# Side-chain replacements in a minibinder against a Chloroflexota thioredoxin family protein

The binder covered a loop-rich surface on a thioredoxin family protein from Chloroflexota, where exposed backbone lay among nonpolar side chains and a few charges. All structures and effects on binding described here were computed, not measured, and may be mistaken.

Target sequence, possibly one domain of the protein: MDTVQVVQIVGAPVACADGVKDVWRDIAGMAQTQLQRRFGSRVRVEYFDLFDPDCPSLPSEARLPVVFVNGHLFSSGGKISIPAIRKHLEIGASPSALSTP

Starting binder, 81 residues: GEEEFETEADLQRFLLQILYALRRNGPSFALAAAVRRLRRSRVSRARIREILEAYLRRAERKGNRRAVRFIRRLLRRLDAA

In silico complex, binder last:
Amino acid sequence: MDTVQVVQIVGAPVACADGVKDVWRDIAGMAQTQLQRRFGSRVRVEYFDLFDPDCPSLPSEARLPVVFVNGHLFSSGGKISIPAIRKHLEIGASPSALSTP
Amino acid sequence: GEEEFETEADLQRFLLQILYALRRNGPSFALAAAVRRLRRSRVSRARIREILEAYLRRAERKGNRRAVRFIRRLLRRLDAA
């Protein structure tokens, strides 16, 4: 059983004049494709919105979208940066990278 | 401030914050305040209903009983005089 890193992205559908848009789901899909291309099955990307029963608990001041990596808050608000998530996962995937800084 | 909604985006942001808060608090703490603020909105009552019904459909598909219950109560209260 390999250690799997989990990226959780929390967004919400946006009701617009012409229906409901889920722009954060599309970005989460791109993240899954790109991160799995780099890390294979050692990374899982999950998308939630506020209506999902399994949606992670959010900090009380969080701004959507929210990204958690391995259960820890990675970002809140703004754009989701797939390159930043990838770099973070590369550090977490290297057991020999022991230096604190 | 927080007492008025100038656009649909502001109204949706408020609704999402309320729905997010339901995860920590019971729905009754927010219901009356939400009704009062929605009634003051510049967004038409018909459009507010469309937005709430879109969120209701999503909550129903996700099986989120707490959100479904809250949104249905909100819709009912908005229809009352």

At the outset, the binder's first helix reached from target A12 and A15 across L50 to S60. Its third helix lay against target P13, A15 and F51, with salt bridges to D22 and D49, and the following loop and fourth helix also met F51. Each variant was built on and compared with the working design, the best one up to that point.

## R13→E and Y55→F

Together, R13→E and Y55→F were predicted to improve binding, and both were carried forward. Binder F55 kept the tyrosine's packing against target P13 and F51 and added A15. Binder E13 grazed target R63 and L64, where arginine had made no lasting contact. Shedding a hydroxyl in nonpolar surroundings and removing a positive charge near R63 were both plausible benefits.

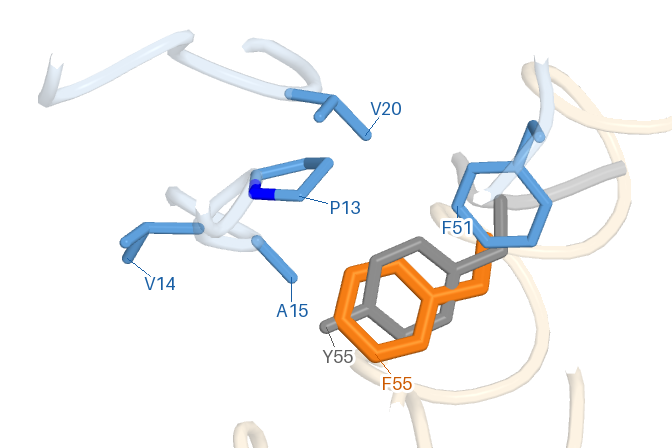
Binder Y55→F beside target P13, A15 and F51, with the old side chain gray, the new one orange and target residues blue. Only one of the repeated predictions is pictured each time, with dashes for its possible hydrogen bonds; some don't hold up in repeat predictions, and the text doesn't count them.

## Q12→L

Q12→L was predicted to impair binding severely. Binder Q12 had packed against target A15 and hydrogen-bonded to its backbone, whereas the leucine variant had no reliable placement on the target. Leucine's side chain cannot form that bond, which probably explained the loss.

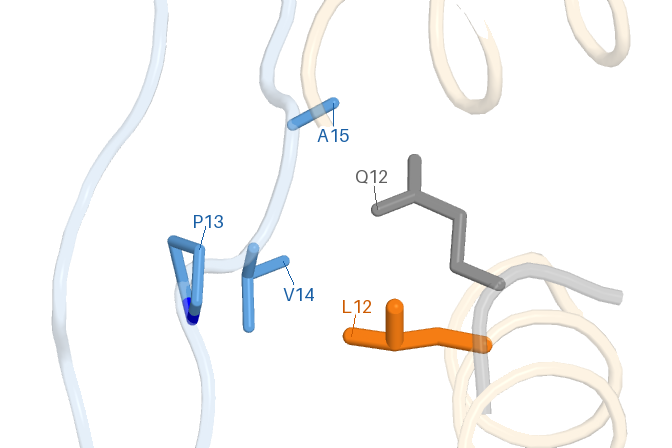
Binder Q12→L near target P13, V14 and A15.

## A59→M and N64→L

With A59→M and N64→L, the modelled interface deteriorated sharply, leaving the binder's position uncertain. Binder A59 had rested against target F51, while N64 hydrogen-bonded to that residue's backbone. Methionine may have crowded the ring, and leucine could not supply the bond, but the effects were not separated.

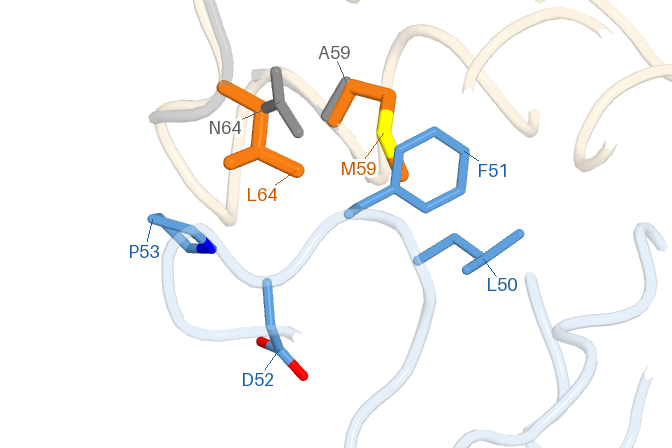
Binder A59→M and N64→L, laid onto the earlier pose beside target L50, F51 and D52.

## Q12→M and K62→M

Combining Q12→M with K62→M was predicted to diminish binding greatly, and no dependable complex emerged. The replacements removed the amide that bonded to target A15 and the charge that paired with target D52. Either loss could have outweighed relief from binder K62's proximity to the like-charged target R25.

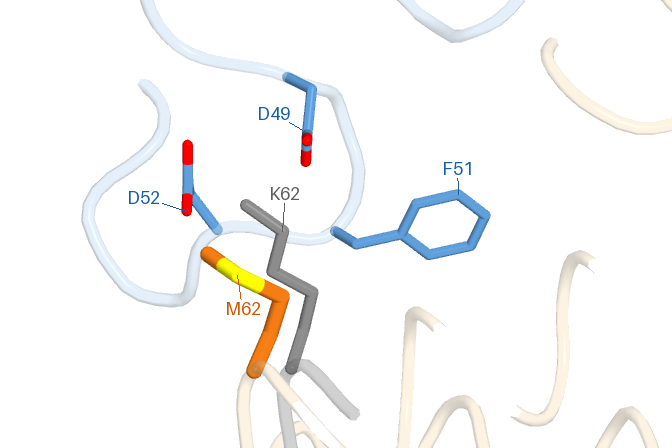
Binder K62→M near target D49, F51 and D52.

## E13→R and A54→R

E13→R with A54→R was predicted to impair binding heavily. Binder E13 had only brushed target R63 and L64, and A54 had brushed target A15 and V20, yet the variant could not be placed with confidence. Since the starting binder accommodated R13, crowding by R54 was the likelier, though unproven, cause.

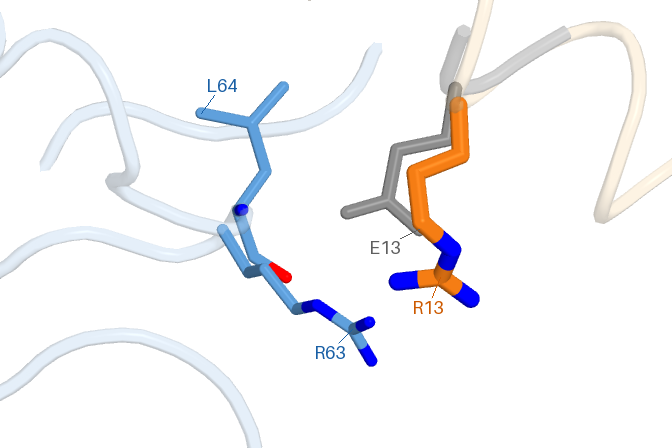
Binder E13→R, laid onto the earlier pose near target R63 and L64.

## L16→E

The modelled interface deteriorated drastically after L16→E. Binder L16 had nestled among target A12, P13, L50 and F51, and glutamate left no credible binding arrangement. Burying a carboxylate without a charged partner is costly, suggesting that this site needed a nonpolar occupant.

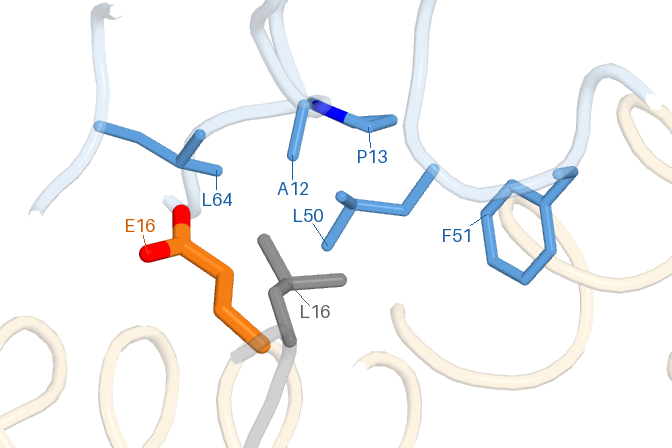
Binder L16→E among target A12, P13, L50, F51 and L64.

## Y20→I

Y20→I was predicted to boost binding and joined the working design. Tyrosine had packed against target L50, S57 and L58 and hydrogen-bonded to the backbone at P56 and L58. Isoleucine gave up those bonds but sat among target L50, L58 and L64, while binder R24 picked up the bond to L58. A compact aliphatic side chain apparently suited this leucine cluster better.

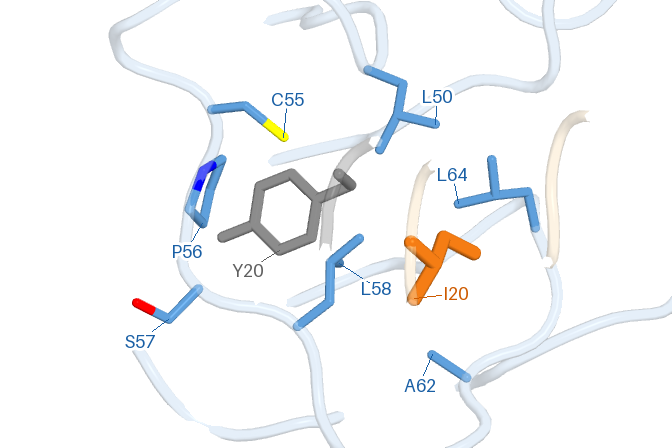
Binder Y20→I beside target L50, P56, L58 and L64.

## Q12→Y, Q17→D and F55→W

Q12→Y, Q17→D and F55→W together brought a steep predicted decline in binding, with no trustworthy placement. Binder Q12 had bonded to target A15, Q17 had skimmed R63, and F55 had fitted among P13, A15, V20 and F51. Tryptophan may have been too bulky, although losing Q12 could have sufficed.

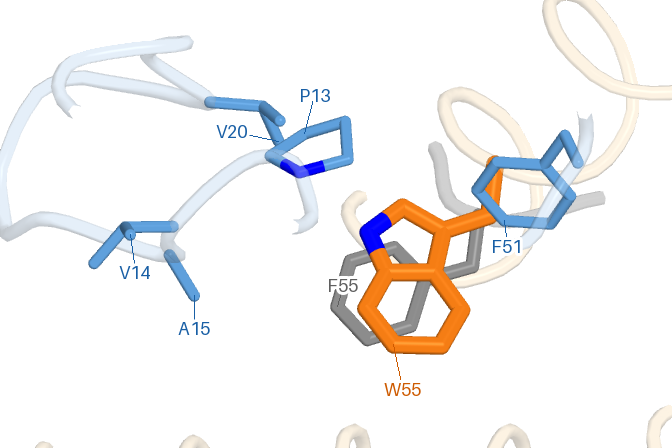
Binder F55→W among target P13, A15, V20 and F51.

## Q12→N and E50→Y

The pair Q12→N and E50→Y was predicted to diminish binding. Binder N12 retained the bond to target A15 but packed against V14 instead. Binder Y50, replacing a residue with no lasting contact, bonded to the backbone of target C16 and G19. Binder F55 meanwhile lost touch with target A15 and V20. The shorter amide may have shifted the binder unfavorably, but it was not tested alone.

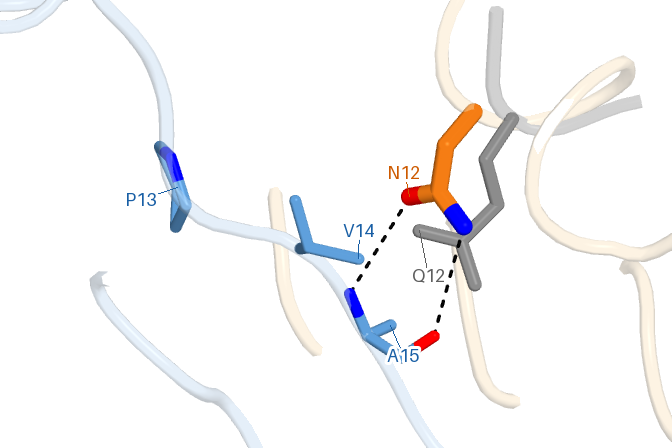
Binder Q12→N near target P13, V14 and A15.

## R23→A

R23→A left predicted binding essentially unchanged and was not retained. Binder R23's hydrogen bond to the backbone of target C55 disappeared, while binder R24 gained packing against target L58. The lost bond seemed dispensable.

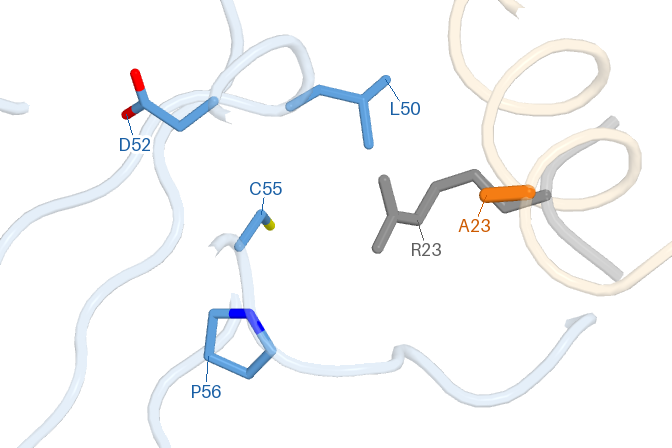
Binder R23→A near target L50, D52, C55 and P56.

## N64→L and A67→S

The modelled interface held steady with N64→L and A67→S, and neither was kept. The binder's new leucine traded a backbone bond to target F51 for packing against F51 and P53, while S67 lost alanine's contact with F51. Leucine's acceptability here cast suspicion on A59→M in the earlier pairing, although the background had changed.

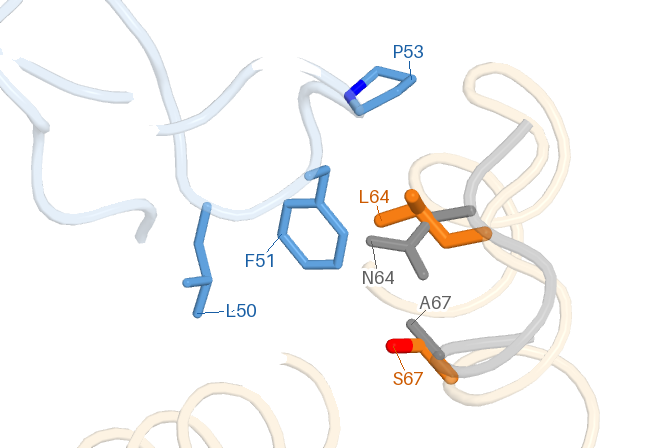
Binder N64→L and A67→S beside target L50, F51 and P53.

## R58→L and A59→L

R58→L plus A59→L was predicted to impair binding profoundly, leaving no well-defined complex. Binder R58 had formed a salt bridge with target D49, bonded to the V20 backbone and packed against V20 and F51. Leucine could not reproduce the polar contacts, and enlarging binder A59 again risked crowding target F51.

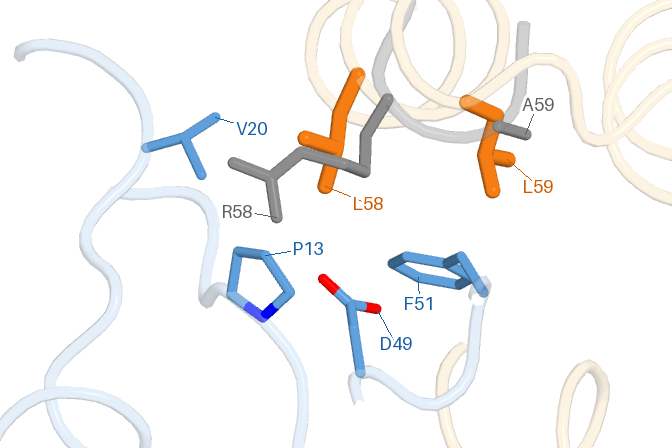
Binder R58→L and A59→L near target P13, V20, D49 and F51.

## L15→I and R61→E

L15→I and R61→E made little difference to predicted binding, so the working design stood. Neither binder position touched the target consistently before or after, which probably explained why even a charge reversal mattered so little.

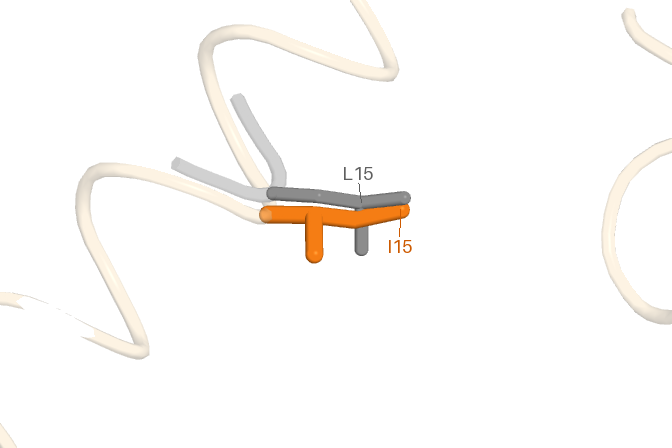
Binder L15→I, with no target residue close enough to draw.

## L16→W and E50→Y

The modelled interface improved with L16→W and E50→Y, and both were adopted. Binder L16 had by then been packing only against target A12 and P13. Tryptophan reached A12, V14, W24, L50 and L64 and hydrogen-bonded to the P13 backbone, apparently filling a roomy nonpolar pocket. Binder Y50 again bonded to target C16 and G19, so credit could not go to tryptophan alone.

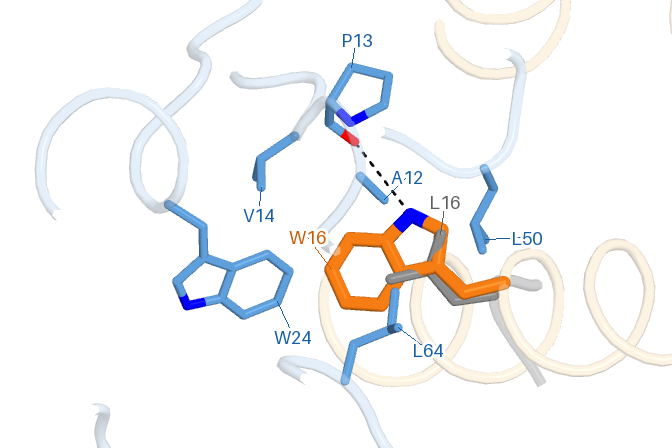
Binder L16→W among target A12, P13, V14, W24, L50 and L64.

## W16→H and R23→P

Introducing W16→H and R23→P was predicted to impair binding. Histidine preserved the bond to target P13 but no longer reached V14 or W24. Proline abolished binder R23's bonds to the backbone of target L50, D52 and C55. Since alanine had been tolerated there, poorer pocket filling or proline's distortion of the helix seemed more likely causes.

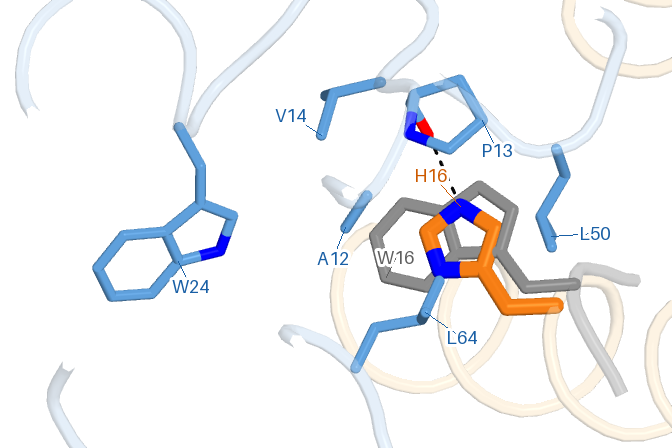
Binder W16→H among target A12, P13, V14, W24, L50 and L64.

## G26→P, A30→L and A67→K

G26→P, A30→L and A67→K were jointly predicted to boost binding, and all entered the working design. Binder K67 extended alanine's contact with target F51 to include L50, plausibly through its long hydrocarbon stem. Binder positions 26 and 30 made no lasting target contact before or after, though they might have steadied the fold. Individual contributions remained unresolved.

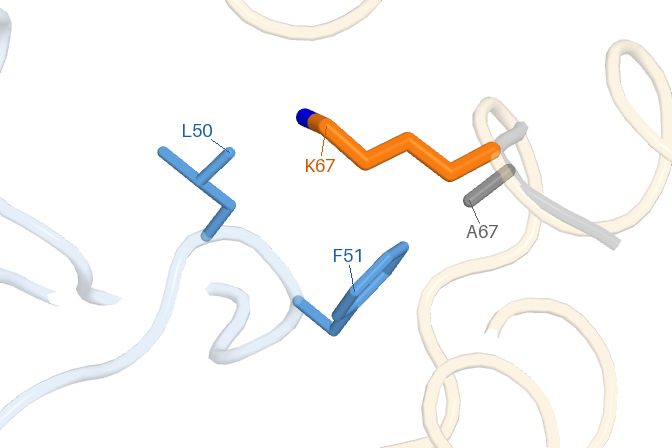
Binder A67→K beside target L50 and F51.

## R24→Q and I71→A

Predicted binding stayed about level with R24→Q and I71→A, which were not carried forward. Binder Q24 maintained arginine's hydrogen bond to the backbone of target L58, suggesting that the charge was unnecessary. Binder A71 surrendered only a marginal contact with target F51.

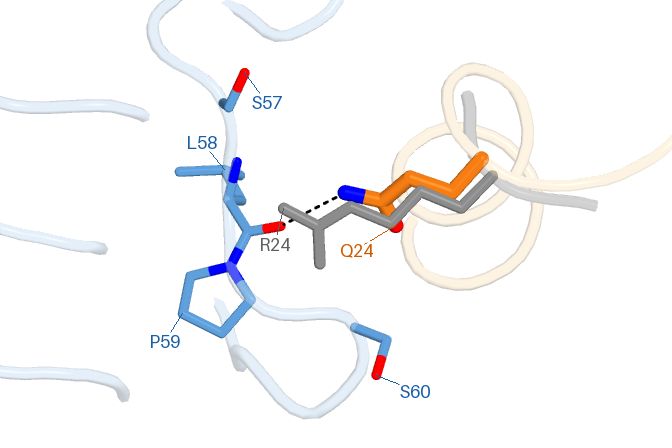
Binder R24→Q near target S57, L58, P59 and S60.

## Y50→A and R58→V

Y50→A and R58→V had no clear effect on the modelled interface and were set aside. Alanine lost binder Y50's packing against target A15 and its bond to G19. Valine gave up binder R58's salt bridges to target D22 and D49 but packed against P13, V20 and F51. Binder K62 paired with D49, perhaps compensating. Neither Y50 nor R58 appeared essential, which pointed toward W16 in the earlier gain and A59→L in the earlier loss.

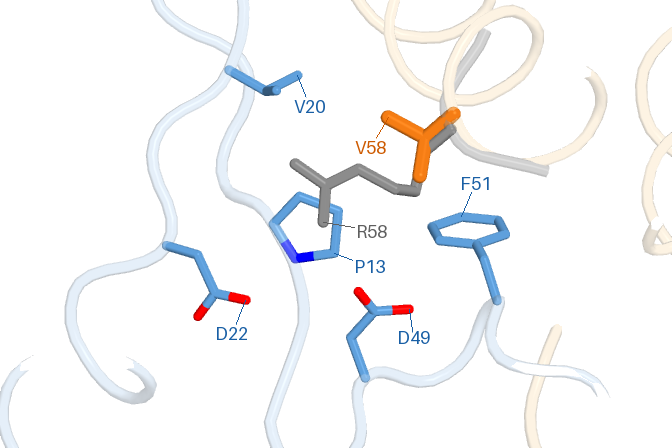
Binder R58→V among target P13, V20, D22, D49 and F51.

## The resulting design and the target's preferences

The best design carried R13→E, L16→W, Y20→I, G26→P, A30→L, E50→Y, Y55→F and A67→K. It was predicted to bind far better than the starting binder, with a confidently modelled interface.

Final sequence: GEEEFETEADLQEFLWQILIALRRNPPSFLLAAAVRRLRRSRVSRARIRYILEAFLRRAERKGNRRKVRFIRRLLRRLDAA

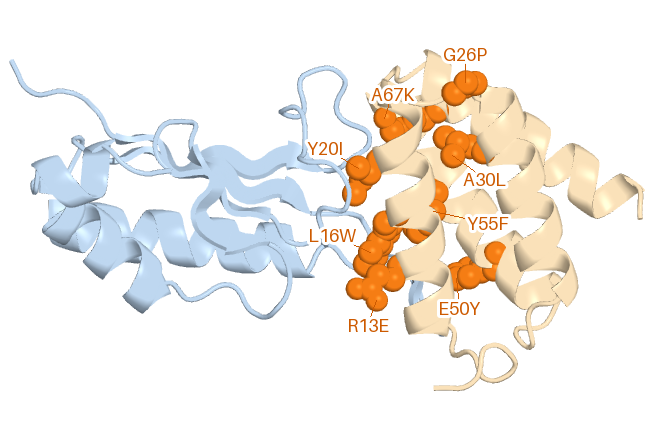
The final complex, with the target pale blue, the binder pale orange and side chains differing from the start as orange spheres.

The predictions favored a nonpolar center: tryptophan at binder position 16 in the pocket lined by target A12, V14, W24, L50 and L64, and isoleucine at binder position 20 against target L50 and L58. Around target F51, they favored binder F55, a small A59 and K67, with K62 paired to target D52, although these were only varied in combinations. They also favored glutamine at binder position 12, bonded to the backbone of target A15, since every variant lacking it fared worse.

Binder positions 23, 24, 50, 58 and 64 tolerated some replacements despite their hydrogen bonds or salt bridges. The predictions argued most directly against leucine at binder position 12 and a buried acid at 16, and more tentatively against bulk at 54 or 59, tryptophan at 55 and proline at 23.